# Swapping side chains on a minibinder for a DUF7662 domain

The target is a DUF7662 domain-containing protein from Pseudomonadota.

Target sequence: MREKNKMRKYAALHSHLSRRNGRPEMLTFEDIEQIIGKPLPESASKHRSFWANDNQDHHSHARAWMKAGYRVAYLDREQKVVRFERTR

Starting minibinder: NDEEPMTEAARRQRRRKAERYYLEFRRQLRVVRRQLASGSGDREELEAEKRAVEKHLRILRRIKRKLA

Predicted complex (target, then binder):
């Protein structure tokens, strides 16, 4: 239930990154919110760990970009910008 | 590194990274523009790629100004 709802929330991020075919992406937090159609949780701004490339049980957002073949390579929480790069 | 509190050295390192990423996207924009000018490839896909790269460049210009 909780995992299914979070997988739906970030499915559009996965689709967006998959269409980029390994090309690097610079996105603002607002861009990500527009892609997913919902606000990011407060932890995206408050905690660096939200953006960790961590495939643990409760990190469905990280699973979304990692399953698309991407990782977070640069983070600026003050300017609210993330860079996604191909994992390999 | 990152957040607390940003030293002058850390600020310079972030600026250098932003400059490197900016030059990457500028090179990518040149490639897409050549492909559009030559008529090779799918025009609609290339136009969409051009718009994406132009957006990445706008974000990076903002970052570079803030870190200047």
């Amino acid at each position: 239930m909780r995992e299914k709802n979070k997988m739906r929330k970030y499915a559009a991020l996965h689709s967006h990154l998959s269409r980029r075919n390994g090309r690097p992406e610079m996105l603002t937090f607002e861009d990500i919110e527009q892609i997913i159609g919902k606000p990011l949780p407060e932890s995206a701004s408050k905690h660096r760990s939200f953006w960790a490339n961590d495939n643990q049980d409760h990190h469905s957002h990280a699973r979304a970009w990692m399953k698309a073949g991407y990782r977070v390579a640069y983070l600026d929480r003050e300017q609210k910008v993330v860079r996604f790069e191909r994992t390999r | 590194n990152d957040e607390e509190p940003m030293t002058e050295a850390a600020r310079r390192q972030r600026r250098r990274k932003a400059e490197r990423y900016y030059l990457e996207f500028r090179r990518q924009l040149r490639v897409v523009r050549r492909q559009l000018a030559s008529g090779s490839g799918d025009r609609e896909e290339l136009e969409a790629e051009k718009r994406a790269v132009e957006k990445h460049l706008r974000i990076l210009r903002r970052i570079k100004r803030k870190l200047a």

The structures and binding effects described here all come from prediction, so they are informed guesses rather than measurements.

## The middle of helix 1

The first mutant swaps the binder's lysine 17 to glutamine and ranks lower than the starting design. Lys17 lies in helix 1, against the target's Tyr74, and glutamine keeps that contact. The longer, positively charged lysine may suit the aromatic ring better, but the contacts alone don't explain the drop.

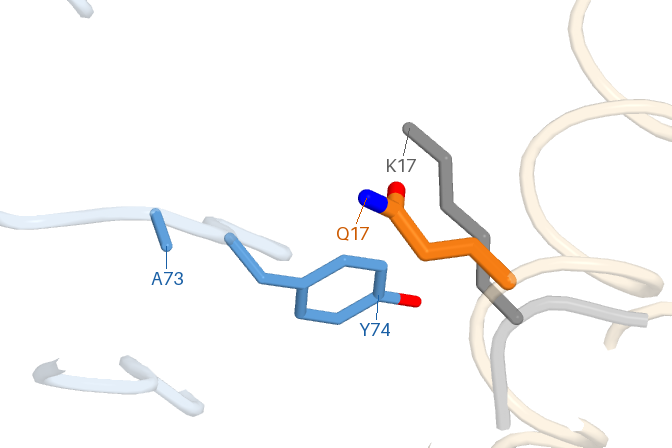
Lysine 17 to glutamine beside the target's Ala73 and Tyr74, with the old side chain gray, the new one orange and target residues blue. In every panel, a dashed line is a polar contact in that particular model; the text follows the consensus of the predictions, so the two can differ.

Changing tyrosine 21 to phenylalanine is predicted to impair binding. One turn further along the helix, Tyr21 rests against Tyr74 and Arg83, both on target strands, and phenylalanine reaches the same residues. The binder's Arg14 also moves away from the like-charged target Arg48, which should do no harm. I suspect the missing hydroxyl, since this is a partly polar surface, though no specific hydrogen bond accounts for it.

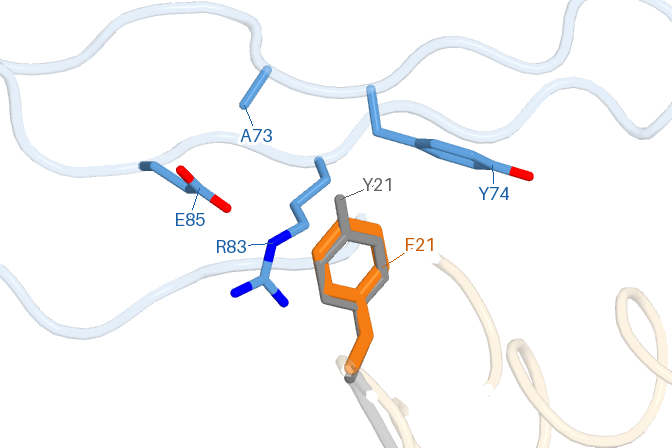
Tyrosine 21 to phenylalanine, with the target's Ala73, Tyr74, Arg83 and Glu85.

With glutamate 24 swapped to threonine, the design ranks far worse. The binder's Glu24 forms a salt bridge with the target's Arg83, and without it the prediction no longer settles on a binding mode. Threonine is too short and has no charge to pair with the arginine, and its branching is unfavorable in a helix. Either could contribute.

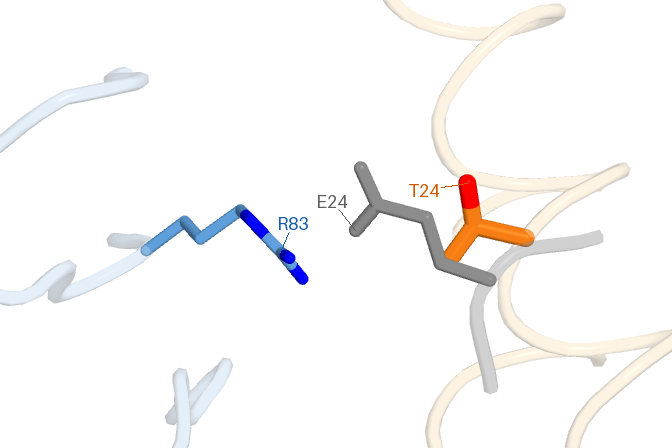
Glutamate 24 to threonine next to the target's Arg83.

## Helix 2 and the N-terminal loop

Leucine 67 to threonine gives a much poorer predicted binder. Leu67, at the end of helix 2, only grazes the target's Tyr74, yet the mutant cannot be placed reliably on the target. So light a contact hardly explains that. Perhaps the leucine helps hold the binder's own helices in shape.

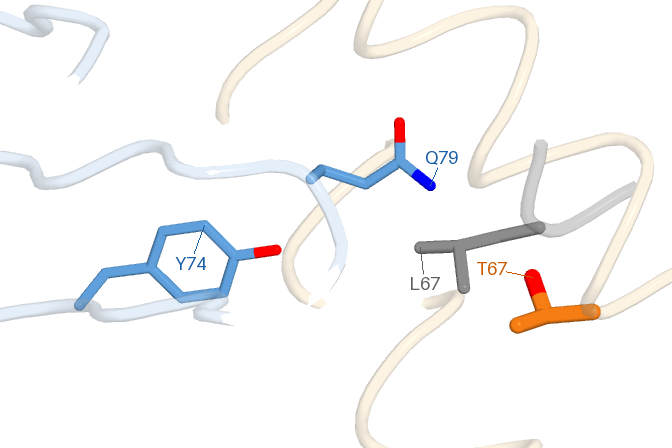
Leucine 67 to threonine, with the target's Tyr74 and Gln79.

The next mutant combines glutamate 3 to asparagine with histidine 56 to asparagine, and it ranks higher. In the binder's N-terminal loop, position 3 gives up its salt bridge to the target's Arg77, while neighboring Asp2 picks up a backbone hydrogen bond to that arginine. In helix 2, His56 leaned on the target's Glu25 and Met26 and hydrogen-bonded to the Met26 backbone. Asparagine lets go of Glu25 but keeps both interactions with Met26, and a compact amide is a natural partner for an exposed strand edge.

The binder's Arg14 again leaves the target's Arg48, but that also happened in the lower-ranked Phe21 mutant, so it is a weak explanation. Neither swap can take the credit alone. Both are carried forward, and this design becomes the current lead.

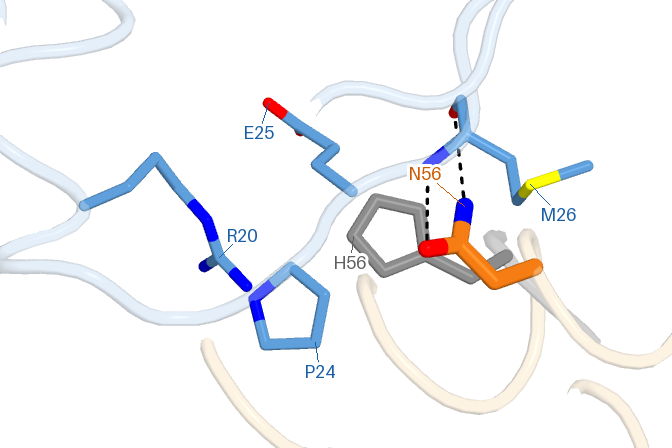
Histidine 56 to asparagine among the target's Arg20, Pro24, Glu25 and Met26.

## Around the target's Tyr74, Arg83 and Gln79

On this background, tyrosine 21 to asparagine ranks far lower. The binder's tyrosine ring spanned the target's Tyr74 and Arg83, whereas the mutant has no dependable docking position. Asparagine offers hydrogen bonding but probably too little reach or surface to cover those residues.

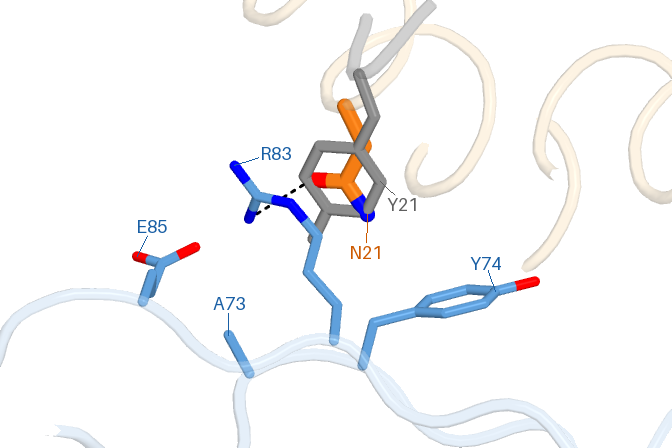
Tyrosine 21 to asparagine, shown with the target's Ala73, Tyr74, Arg83 and Glu85.

Tyrosine 21 to histidine is also predicted to impair binding severely. The binder's placement against the target's Tyr74 and Arg83 again becomes uncertain, so having a ring is apparently not enough. Imidazole is smaller and more polar than the six-membered ring of phenylalanine, which did preserve those contacts.

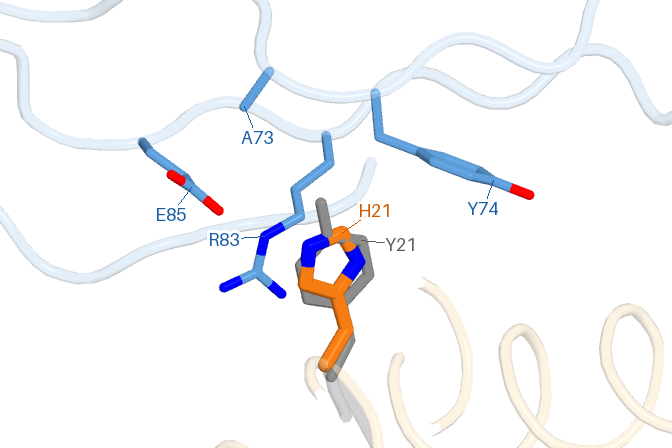
Tyrosine 21 to histidine near the target's Ala73, Tyr74, Arg83 and Glu85.

Swapping arginine 62 to glutamine leaves the ranking essentially unchanged. From helix 2, Arg62 hydrogen-bonds to both the backbone and the side chain of Gln79 in a target loop, while glutamine merely brushes it. Those bonds seem to add little, perhaps because water competes well for them. The current lead keeps its arginine.

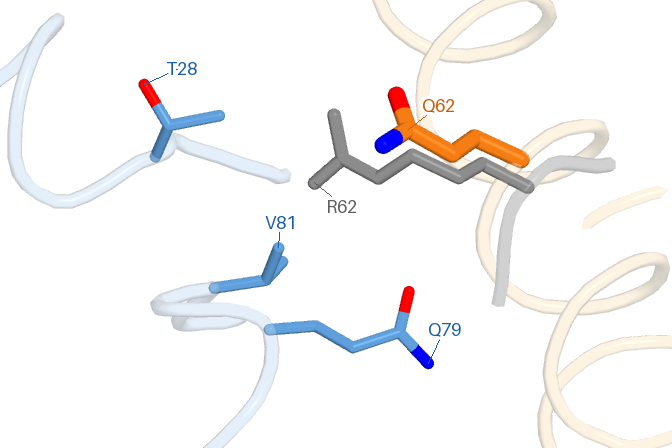
Arginine 62 to glutamine, with the target's Thr28, Gln79 and Val81.

Tyrosine 21 to serine makes a far poorer predicted binder. Once more, the contacts with the target's Tyr74 and Arg83 give way to an unresolved complex. Serine retains a hydroxyl but holds it close to the helix, and it presumably cannot fill the space the ring occupied.

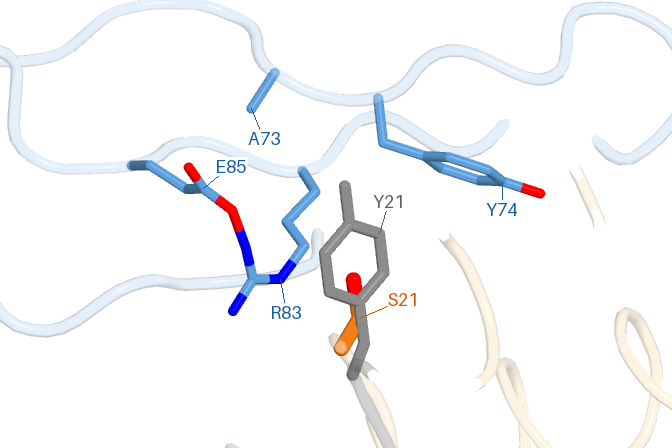
Tyrosine 21 to serine opposite the target's Ala73, Tyr74, Arg83 and Glu85.

## Helix 2 from the target's Arg20 to Val81

A mutant with glutamine 28 to histidine and glutamate 49 to leucine ranks far worse than the current lead. Position 28, in helix 1, has no consistent partner on the target before or after. Glu49, in helix 2, forms salt bridges with the target's Arg20 and Arg23, and leucine keeps only a nonpolar contact with Arg23. Leaving these arginines without a polar partner could be costly, although the histidine may share the blame.

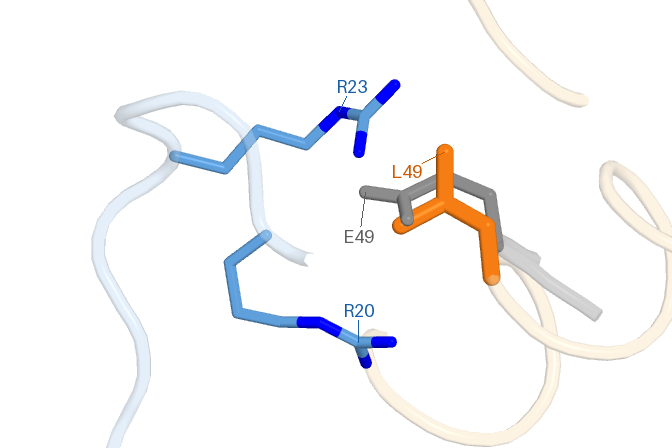
Glutamate 49 to leucine beside the target's Arg20 and Arg23.

Isoleucine 63 to glycine, together with lysine 66 to serine, is predicted to impair binding greatly. Ile63 covered the target's Val81, and Lys66 lay along its Gln79. Glycine just skims Gln79, serine disengages, and the binder's Arg62 loses its bond to the Gln79 side chain. New contacts, from the binder's Asp2 to the target's Ser49 and from its Ala18 to the target's Tyr74, don't compensate. The pair removes nonpolar surface and probably loosens the end of helix 2, but the two effects cannot be assigned to one swap.

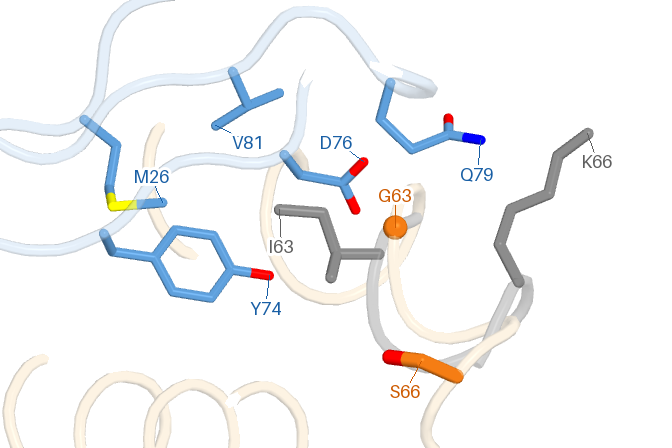
Isoleucine 63 to glycine and lysine 66 to serine, with the target's Met26, Tyr74, Asp76, Gln79 and Val81.

## Binder positions facing Tyr74

Pairing lysine 17 to glutamine with tyrosine 21 to proline ranks much lower. Both original side chains touched the target's Tyr74, with Tyr21 also reaching Arg83, and the mutant yields no trustworthy complex. Gln17 alone ranked lower on the starting design but still docked. Proline, which removes the ring and interrupts helical hydrogen bonding, is therefore the likelier cause of the larger drop.

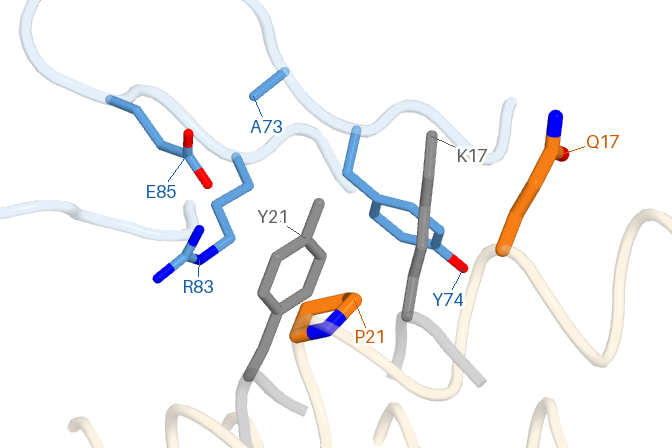
Tyrosine 21 to proline and lysine 17 to glutamine, with the target's Ala73, Tyr74, Arg83 and Glu85.

Tyrosine 21 to threonine plus leucine 67 to tyrosine is likewise a much poorer predicted binder. Position 21 lay against the target's Tyr74 and Arg83, and position 67 just reached Tyr74, but now the binder's location is undefined. A tyrosine at the end of helix 2 does not rescue the loss of the one in helix 1. The result fits the other small residues at 21, though the swap at 67 may do its own damage.

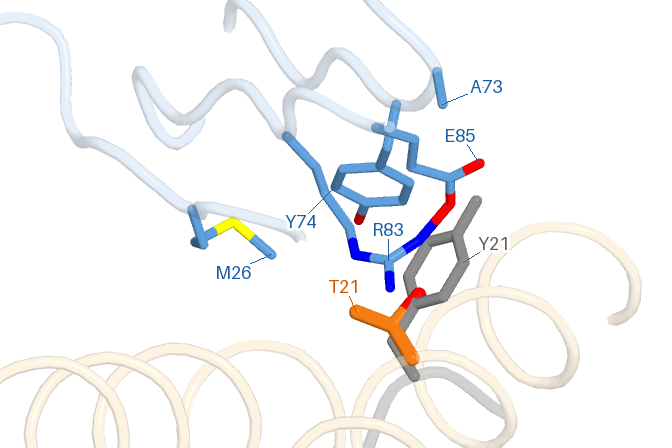
Tyrosine 21 to threonine among the target's Met26, Ala73, Tyr74, Arg83 and Glu85.

## The target's Arg20 and Arg23

Glutamate 49 to tyrosine is predicted to improve binding by a wide margin. The salt bridges to the target's Arg20 and Arg23 disappear, but the tyrosine lies against both arginines and hydrogen-bonds to the backbone of the target's Pro24. An aromatic face suits arginine's flat, charged tip, and the hydroxyl can fix the ring in place. This recasts the Leu49 mutant: negative charge is dispensable here, and what leucine probably lacked was the ring and the hydrogen bond.

Contacts shift elsewhere too. The binder's Phe25, Gln28 and Glu45 now meet the target's Glu25, Pro24 and Arg19, respectively. Meanwhile the binder's Ile59 leaves the target's Thr28 and Val81, and its Arg62 releases the Gln79 backbone. Tyr49 is carried forward in the current lead.

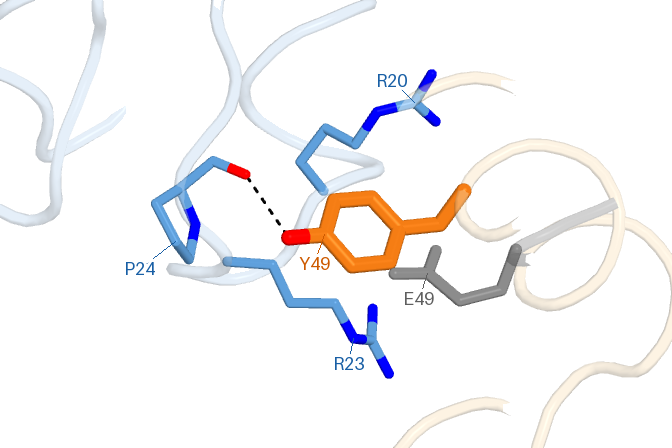
Glutamate 49 to tyrosine, with the target's Arg20, Arg23 and Pro24.

## The rim of the interface

The mutant with arginine 14 to leucine and lysine 55 to histidine ranks lower. Arg14 in helix 1 and Lys55 in helix 2 formed salt bridges with the target's Asp76 and Asp31, respectively. Leucine instead touches the target's Tyr74, while histidine stays against Asp31 with a hydrogen bond. The contacts that the binder's Phe25, Gln28 and Glu45 had just gained vanish, and those its Ile59 and Arg62 had lost return. The charge pairs may help hold the binder in its new position, though their separate contributions are unknown.

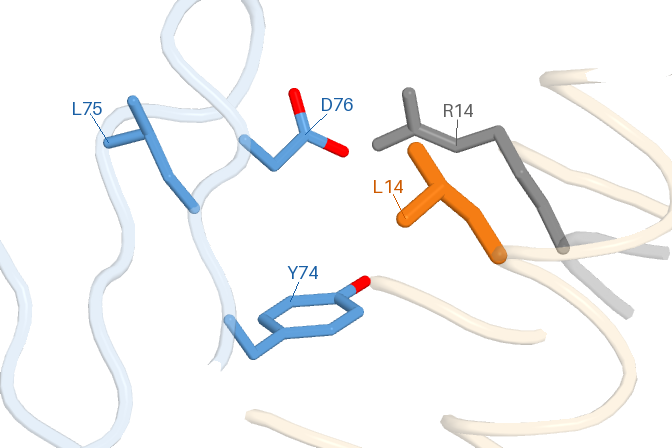
Arginine 14 to leucine near the target's Tyr74, Leu75 and Asp76.

Alanine 10 to glutamate ranks about level with the current lead. Neither side chain makes a lasting contact with the target from this early part of helix 1, so the added charge presumably faces solvent. The swap is not kept.

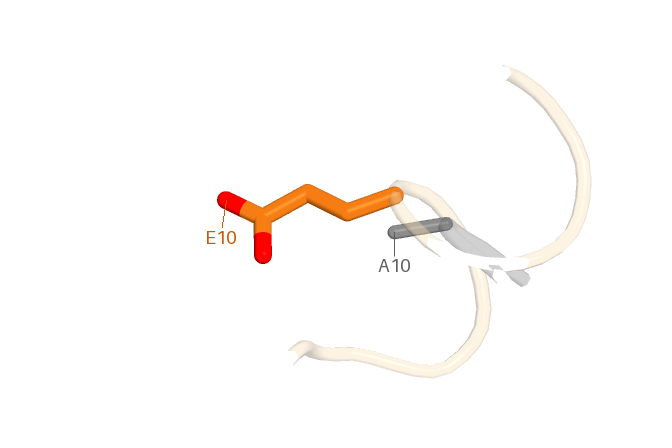
Alanine 10 to glutamate, with no target residue near enough to draw.

Glutamate 24 to tryptophan, combined with lysine 66 to histidine, ranks worse. Position 24 trades its salt bridge with the target's Arg83 for a contact with Pro24, and the binder's neighboring Phe25 comes away from the target's Pro24, Glu25 and Met26. His66 hydrogen-bonds to and rests against the target's Gln79, which lysine scarcely reached. The binder's Arg14 also gains a bond to the target's Leu75 backbone, and its Ile59 returns to Thr28 and Val81.

These gains apparently fail to offset the losses around positions 24 and 25. Unlike the Thr24 mutant, this one still docks, so the salt bridge looks helpful without being indispensable.

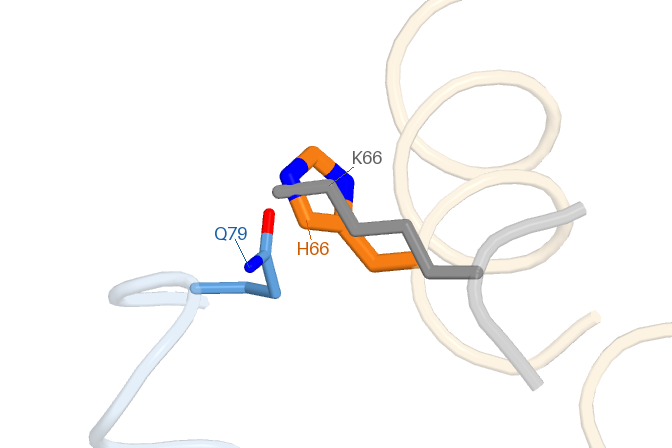
Lysine 66 to histidine beside the target's Gln79.

## What this target wants

The best design overall carries glutamate 3 to asparagine, histidine 56 to asparagine and glutamate 49 to tyrosine. It ranks far higher than the start, and its interface is confidently predicted.

Final sequence: NDNEPMTEAARRQRRRKAERYYLEFRRQLRVVRRQLASGSGDREELEAYKRAVEKNLRILRRIKRKLA

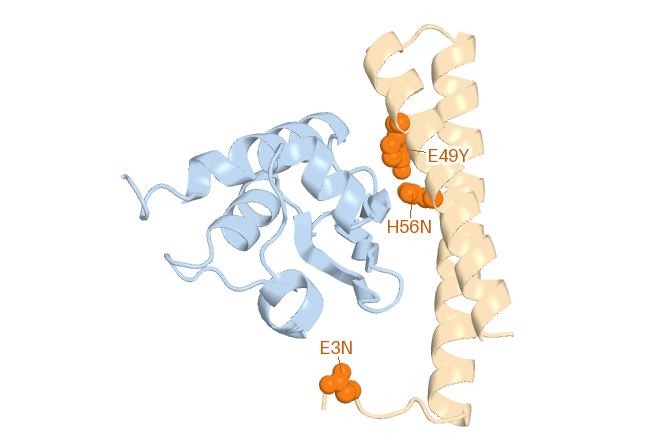
The whole final complex, with the target pale blue, the binder pale orange and side chains that differ from the start as orange spheres.

The predictions favor a tyrosine on each helix, each lying against target arginine. Binder position 21 needs a large aromatic ring for the target's Tyr74 and Arg83, preferably with its hydroxyl. Position 49 does best with a tyrosine that covers the target's Arg20 and Arg23 and bonds to the Pro24 backbone. Between them, the binder's Phe25 and Leu60 give nonpolar cover to the target's Met26, and Asn56 bonds to that residue's backbone.

Around this core, the predictions favor keeping the binder's Lys17 against the target's Tyr74. They also favor complementary charges: the binder's Glu24 for the target's Arg83 and, on the evidence of a paired swap, Arg14 for Asp76 and Lys55 for Asp31. Binder positions 10 and 62 tolerate the swaps tried.

The things to avoid are small or polar replacements for Tyr21, threonine at 24 or 67, and cutting back 63 and 66 together. Extra contacts near the target's Gln79 and Val81 appear not to be worth loosening the hold around its Pro24 and Met26.